The target is the C-terminal domain of a Spo0A-family protein from Oscillospiraceae, named for the transcription factor that initiates bacterial sporulation.

Target sequence: MIVMDYHAILLQLGITPNYKGYHQMLTALEIVEANPEALTMVTKWLYPAVAKRHQTNWKQVERNLRIAVRTAWGTNRDFLQKLSPLPVKKRPTVSQFISILWKTDT

The starting binder is a 68-residue miniprotein with two helices: NDEEEEIERELDRLYQPIFAEALRRYRELAAAQGKKSLSRSTWRAVLISALRRHQPAVEALEAEAEQQ

Co-folded model of the target and the binder:
């Protein structure tokens, strides 16, 4: 199975390994790749699942992922727009951001 | 801050049915082709369709968030 190069996409958006959100976003994308329904239940499923993997709680995951999205929005809106199927007029929510990134290599 | 976090969490909750619709349609198309997964272009198409069907609600939500 070819894993999309989410590492390169996050780096292009300015989300680097020194952010907790870098690692947690990669975990979130892995979970969505395996179980896409997690995208529709972020507070009840996705964030708790990421939190378990990172030995933290779901509110910290939400906060770290939101910081990552804010960083992407502040760093490279043009690239984020290229990935998005529709105009991105405002900073996306975490679930919107993940929906934009899912399956980006196909 | 806590207020910004709650606003973004509420927006995520309101978008969740839209993503559920997009995912349901994606899976219906995959099943029709006997596949478990389809291309990103198919995902983008179903996501665009779901977002456009909810465009008035999305615009209302974004306007409400701006007022806060």
């Amino acid at each position: 199975m070819i894993v999309m190069d989410y590492h390169a996409i996050l780096l292009q958006l300015g989300i680097t390994p020194n952010y907790k959100g870098y690692h947690q976003m990669l975990t979130a994308l892995e979970i969505v790749e395996a179980n896409p329904e997690a995208l529709t239940m972020v507070t009840k499923w996705l964030y708790p699942a990421v939190a378990k993997r990172h030995q933290t709680n779901w509110k910290q995951v939400e906060r770290n992922l939101r910081i990552a999205v804010r960083t992407a929005w502040g760093t490279n809106r043009d690239f984020l727009q290229k990935l998005s199927p529709l105009p991105v007029k405002k900073r996306p929510t975490v679930s919107q951001f993940i929906s934009i990134l899912w399956k980006t290599d196909t | 801050n806590d207020e910004e976090e709650e606003i973004e969490r509420e927006l995520d909750r309101l978008y969740q049915p839209i993503f559920a619709e997009a995912l349901r349609r994606y899976r219906e198309l995959a099943a029709a082709q006997g596949k478990k997964s389809l291309s990103r272009s198919t995902w983008r198409a179903v996501l665009i369709s779901a977002l456009r069907r909810h465009q008035p609600a999305v615009e209302a939500l974004e306007a409400e968030a701006e007022q806060q």

The site is largely helical. It includes a charged edge (target E62, R63, R66), a polar stretch (target T93, S95, Q96), and more hydrophobic surfaces around target P36 and W102 and the loop bearing P85 and L86. All complexes here are computer models, so every binding outcome is a prediction rather than a measurement.

Each variant is made from the baseline, the best design so far, and compared with it. Residues belong to the binder unless marked as the target's.

## Variant 1: R44T/R52V

R44 hydrogen-bonds to the backbone of target L83 and S84 and rests against target P85, while R52 only grazes target L86. The variant ranks far worse and is dropped. No reliable bound arrangement emerges, plausibly because threonine is too short to reach the loop backbone.

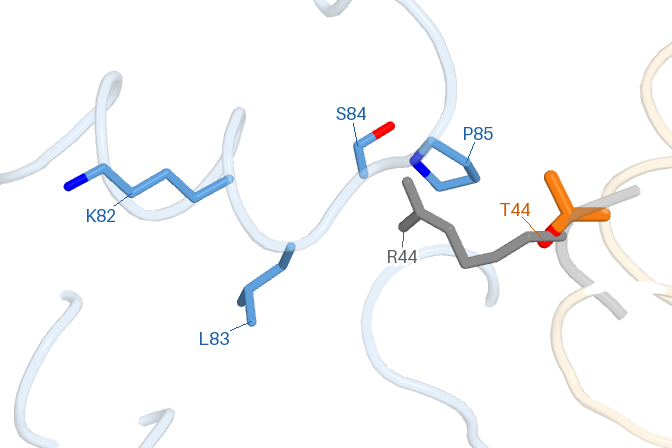
R44T beside target L83, S84 and P85, with the old side chain gray, the new one orange and target residues blue. Dashes in these pictures mark polar contacts in a single prediction; only those that persist from model to model count as bonds in the text.

## Variant 2: E5D/Y15W

E5 forms salt bridges with target R63 and R66, and Y15 packs against and hydrogen-bonds to target Q96. The ranking hardly moves, so the baseline stays. D5 keeps both salt bridges and W15 still covers target Q96, suggesting that each largely replaces its predecessor.

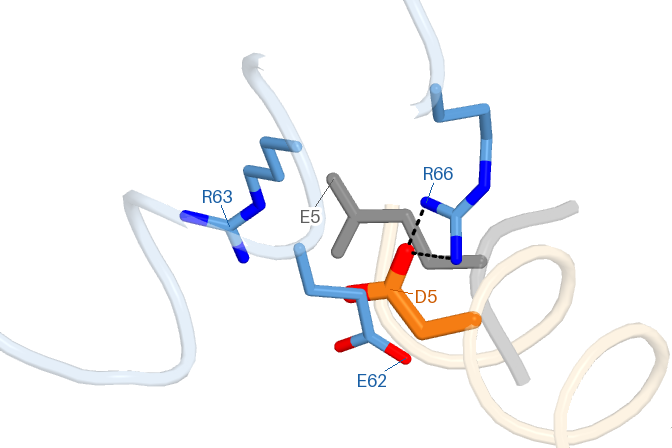
E5D near target E62, R63 and R66.

## Variant 3: Y15W/L47Y/I48V

Y15 meets target Q96, L47 meets target P85, and I48 spans target P85 and L86. The modelled interface improves greatly, and this becomes the baseline. W15 adds contact with target T93, Y47 lies against target S99, and V48 retains both loop contacts. Larger aromatic rings may fill the interface better, although variant 2 suggests Y15W is insufficient alone.

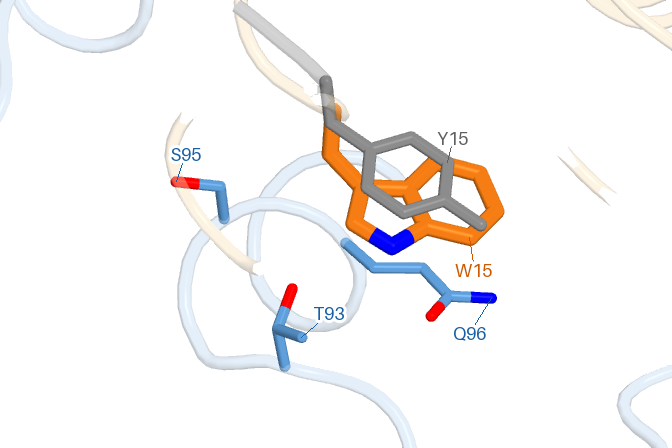
Y15W near target T93, S95 and Q96.

## Variant 4: E5D/R40F

E5 pairs with target R63, and R40 leans on target K103. The calculation shows no clear preference, leaving the baseline unchanged. D5 pairs with target R66, and F40 touches target P85 and K103, so position 40 seems not to need a charge.

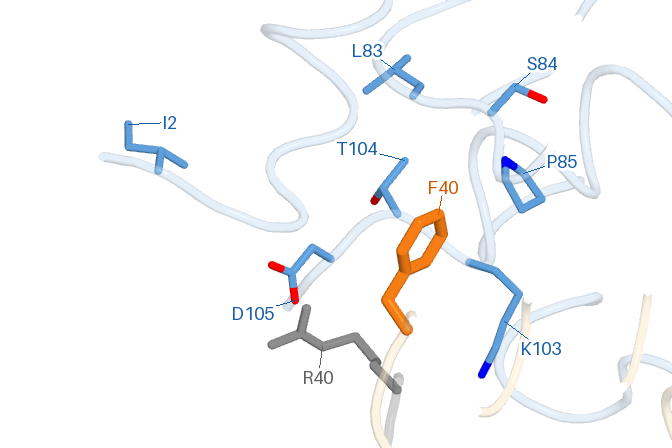
R40F near target P85 and K103.

## Variant 5: Q16V/F19M/R44F

Q16 touches target T40 and V42, F19 sits among target P36, L39, T40 and W102, and R44 bonds to the backbone of target L83. This combination is strongly disfavored and discarded. The binder cannot be placed with confidence. Phenylalanine cannot donate arginine's hydrogen bond, and losing the ring at 19 may add to the cost.

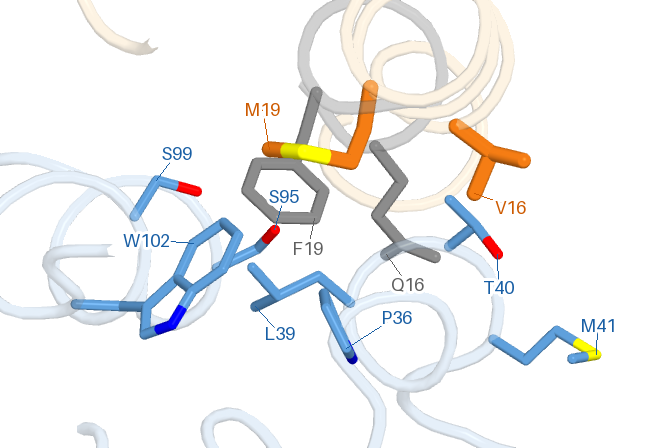
F19M and Q16V near target P36, L39, T40 and W102.

## Variant 6: R9N/W15N/F19V

R9 pairs with target E62, W15 covers target T93 and Q96, and F19 fills the patch around target P36. The variant ranks worse and is set aside. N9 and N15 make new hydrogen bonds, but V19 no longer reaches target P36 or W102. The polar gains apparently fail to repay the lost packing and salt bridge.

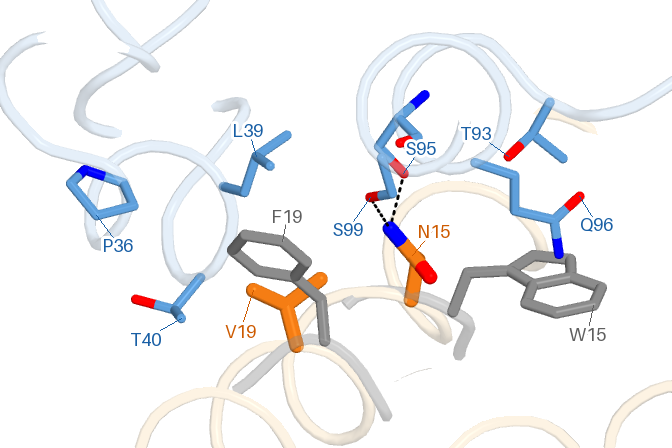
F19V and W15N near target P36, L39, T40, S95 and Q96.

## Variant 7: Y47R/E62R

Y47 rests on target S99, while binder E62 skims target K89 and K90. Predicted binding weakens, so the baseline holds. R62 gains contact with target K90 and the backbone of target R91, but R47 makes only glancing contacts. Losing tyrosine's packing probably outweighs the gain.

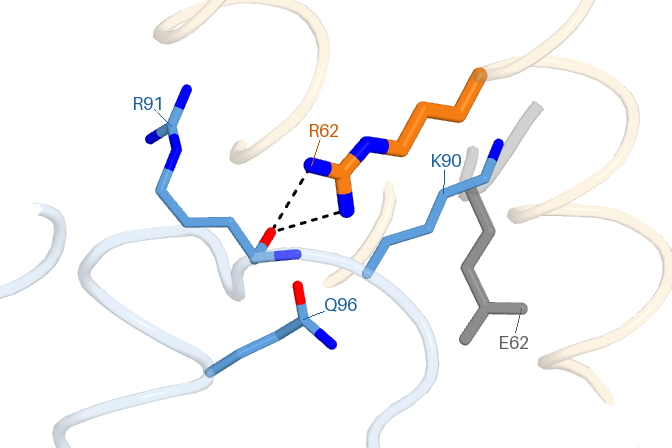
E62R near target K90 and R91, with the old binder laid onto the new pose.

## Variant 8: Q16F/R40I/L51R

Q16 contacts target T40 and V42, R40 contacts target K103, and L51 contacts target L86. The result is about level with the baseline, which stays. Each replacement keeps those partners, F16 adding target L39 and I40 adding target D105. These positions appear tolerant of quite different side chains.

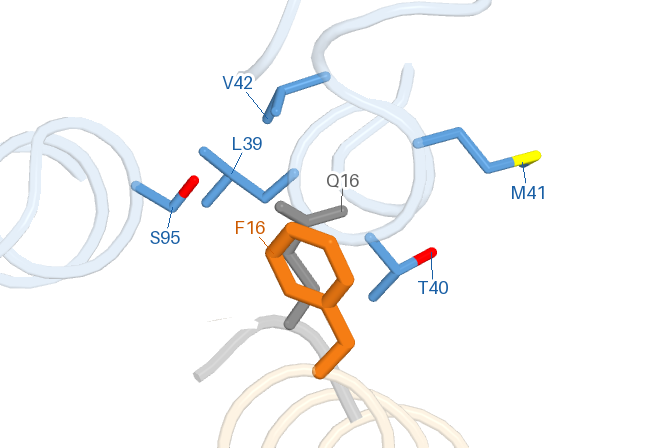
Q16F near target L39, T40 and V42.

## Variant 9: Y26F/Y47H

Y26 just brushes target K103, and Y47 lies against target S99. The modelled interface deteriorates, and neither mutation is kept. F26 remains marginal, while H47 scarcely reaches target S99. Together with variant 7, this points to tyrosine's broad ring as useful at 47.

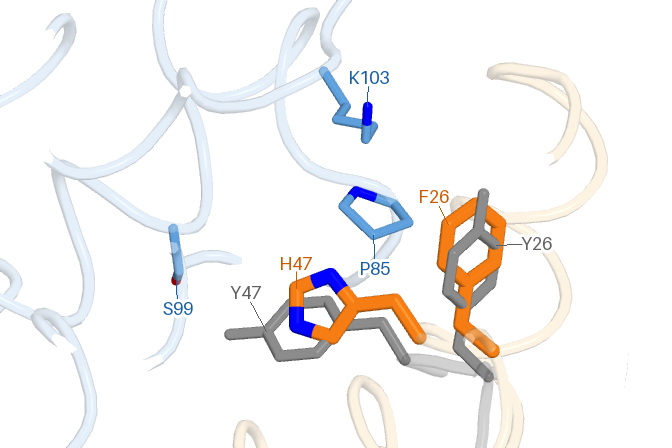
Y47H and Y26F near target P85, S99 and K103.

## Variant 10: R27N/R44K

R27 forms a salt bridge with target E37, and R44 bonds to the backbone of target L83. The pair ranks far worse and is rejected. N27 has no lasting contact, and K44 touches target P85 without the hydrogen bond. Arginine's reach and branched donor group may matter beyond charge, though the two losses cannot be separated.

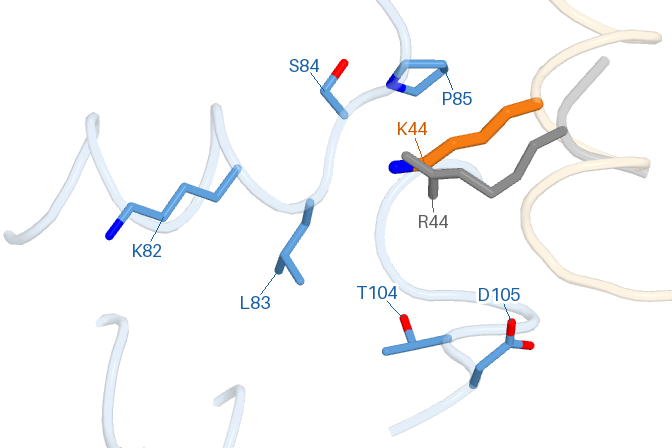
R44K near target L83, S84 and P85.

## Variant 11: R40L/L51Y

R40 lies along target K103, and L51 along target L86. This variant is predicted to bind more tightly and becomes the baseline. L40 touches target D105, while Y51 stays on target L86, now joined by binder W15 and Y47. Surrounding that leucine with aromatic rings is a plausible source of the gain.

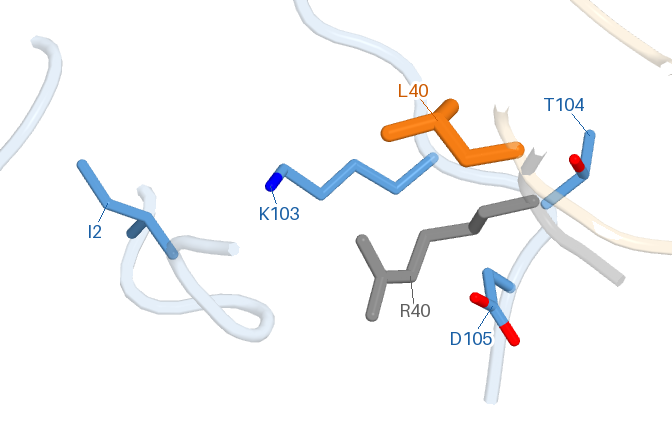
R40L near target K103, T104 and D105.

## Variant 12: E5D/E10R/W43F

E5 makes a backbone hydrogen bond with target R66, E10 has no stable partner, and W43 meets target W102. The calculation disfavors the change, and the baseline stands. D5 pairs with target R66, R10 stays free, and F43 still meets target W102. Since E5D is tolerated in earlier variants, the smaller ring or the charge reversal is the likelier cause.

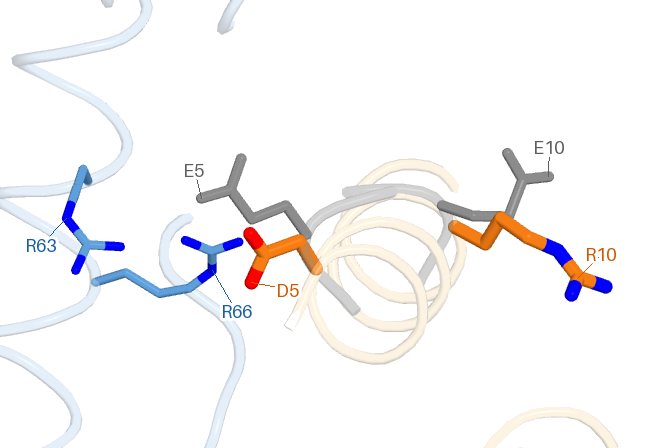
E5D and E10R, with target R63 and R66.

## Variant 13: L11S/F19I/E66Q

L11 touches target T93, F19 occupies the patch between target P36 and W102, and E66 pairs with target K90. The ranking falls steeply, and nothing is retained. With no dependable complex to inspect, the cause is uncertain, but reduced hydrophobic packing and a lost charge could both contribute.

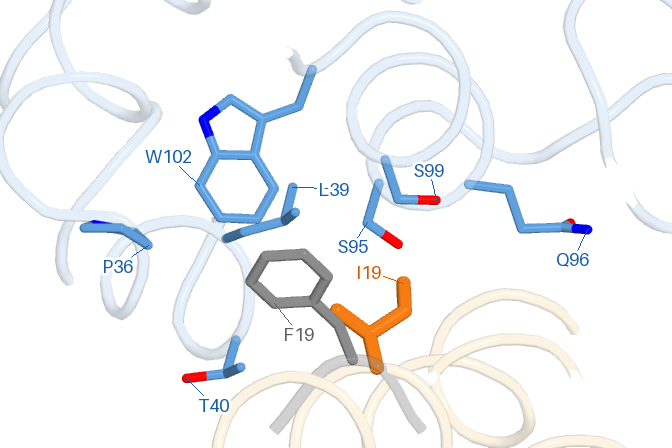
F19I near target P36, L39, T40 and W102.

## Variant 14: P17R/E66D

P17 sits in the first helix without a lasting target contact, and E66 pairs with target K90. The variant is strongly favored and becomes the baseline. R17 also lacks a partner and D66 keeps the salt bridge, so contacts do not explain the gain. Proline interrupts helical hydrogen bonding, and removing it may steady the helix carrying W15 and F19.

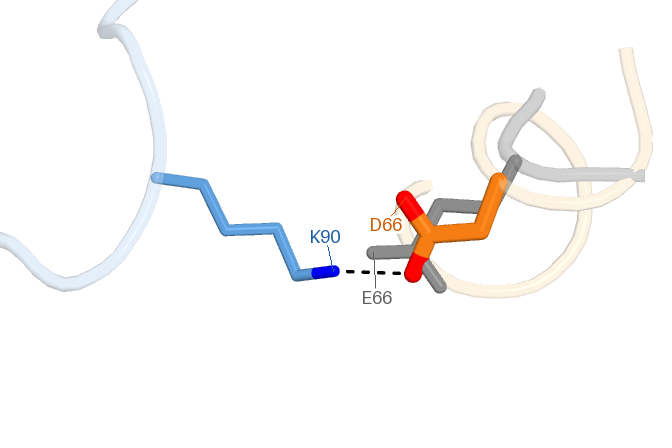
E66D beside target K90.

## Variant 15: E3V/E62Q

E3 has no regular partner, and binder E62 rests against target K90. Predicted binding is essentially unchanged, as is the baseline. V3 stays free and Q62 only grazes target K90, suggesting that neither charge contributes much.

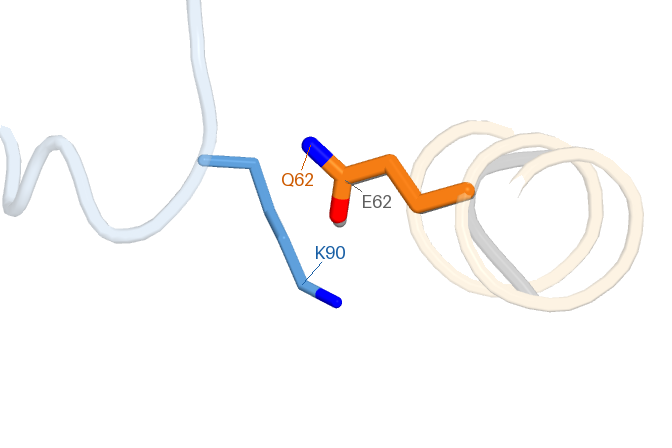
E62Q beside target K90.

## Variant 16: L11H/W15N/Q16F

L11 touches target T93, W15 spans target L86 and Q96, and Q16 bonds to the backbone of target V42. The variant ranks far worse and is dropped. It yields no trustworthy complex. Q16F is tolerated in variant 8, on an earlier baseline, so suspicion falls more on lost packing at 11 and 15.

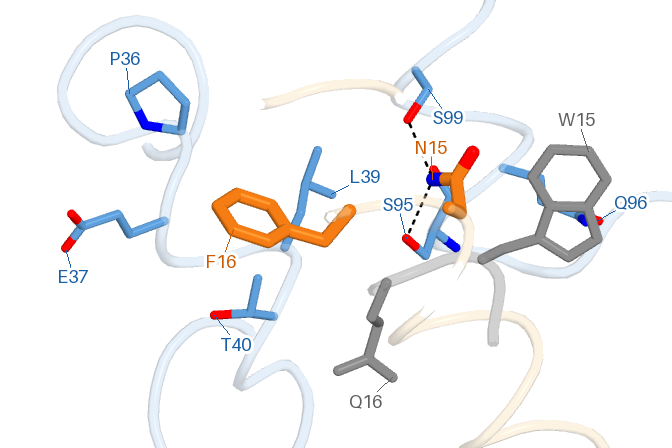
Q16F and W15N near target L39, T40, S95 and Q96.

## Variant 17: R9Q/D12P/L40F

R9 pairs with target E62, D12 hydrogen-bonds to target T93, V94 and S95, and L40 skims target T106. The modelled interface deteriorates sharply, so the baseline remains. F40 reaches target K103, but Q9 loses its partner and P12 merely touches target T93. Proline cannot reproduce aspartate's hydrogen bonds and probably distorts the helix too.

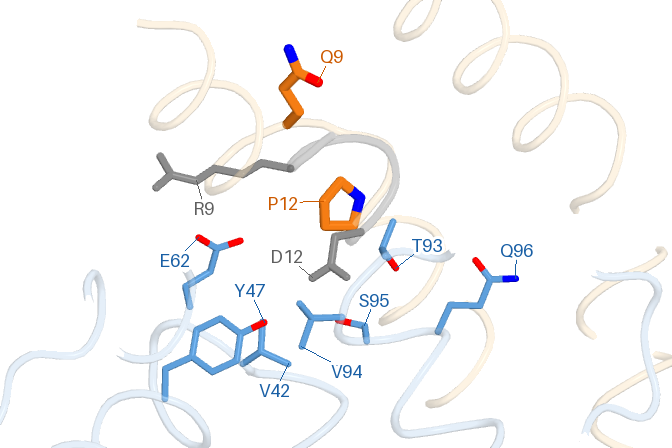
D12P and R9Q near target E62, T93, V94 and S95.

## Variant 18: E5D/E62Q

E5 pairs with target R66, and binder E62 contacts target K90. The variant ranks about the same and is not adopted. D5 keeps the salt bridge and Q62 keeps the packing, which likely explains the tie.

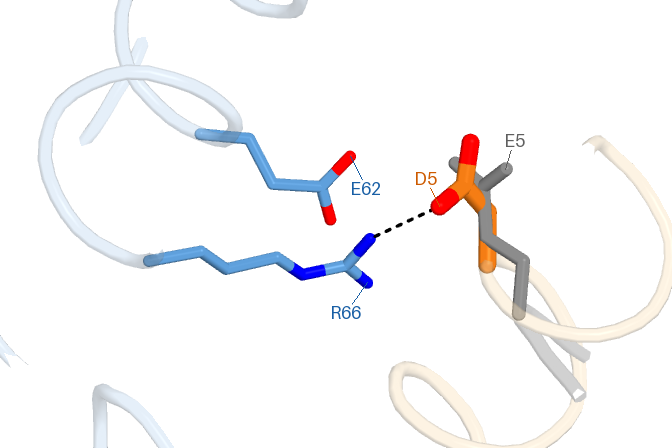
E5D near target E62 and R66.

## What the target wants

The best design is variant 14, which carries Y15W/P17R/R40L/L47Y/I48V/L51Y/E66D and ranks far better than the start.

Final sequence: NDEEEEIERELDRLWQRIFAEALRRYRELAAAQGKKSLSLSTWRAVYVSAYRRHQPAVEALEAEADQQ

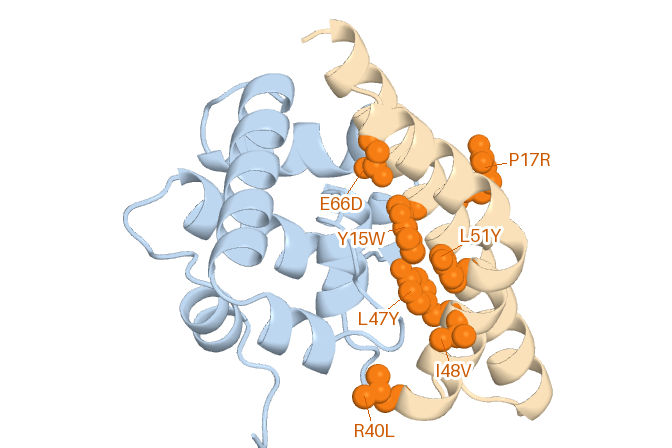
The final complex, with the target pale blue, the binder pale orange and side chains that differ from the start as orange spheres.

Because mutations come in groups, individual roles remain inferences. On the first helix, the predictions favor large aromatics: F19 against target P36, L39, T40 and W102, and W15 against target L86 and Q96. Around them, D12 hydrogen-bonds to target T93 through S95, L11 packs beside it, and R9 and R27 pair with target E62 and E37.

On the second helix, the predictions favor arginine at 44 for the backbone of target L83, tryptophan at 43 for target W102, and Y47, V48 and Y51 around target L86. An acidic residue at 66 complements target K90, while positions 3, 5, 40 and 62 allow some latitude.

The changes to avoid, by these predictions, are shrinking the aromatics at 15 and 19, replacing R44 even with lysine, exchanging Y47 for arginine or histidine, and placing proline within the first helix.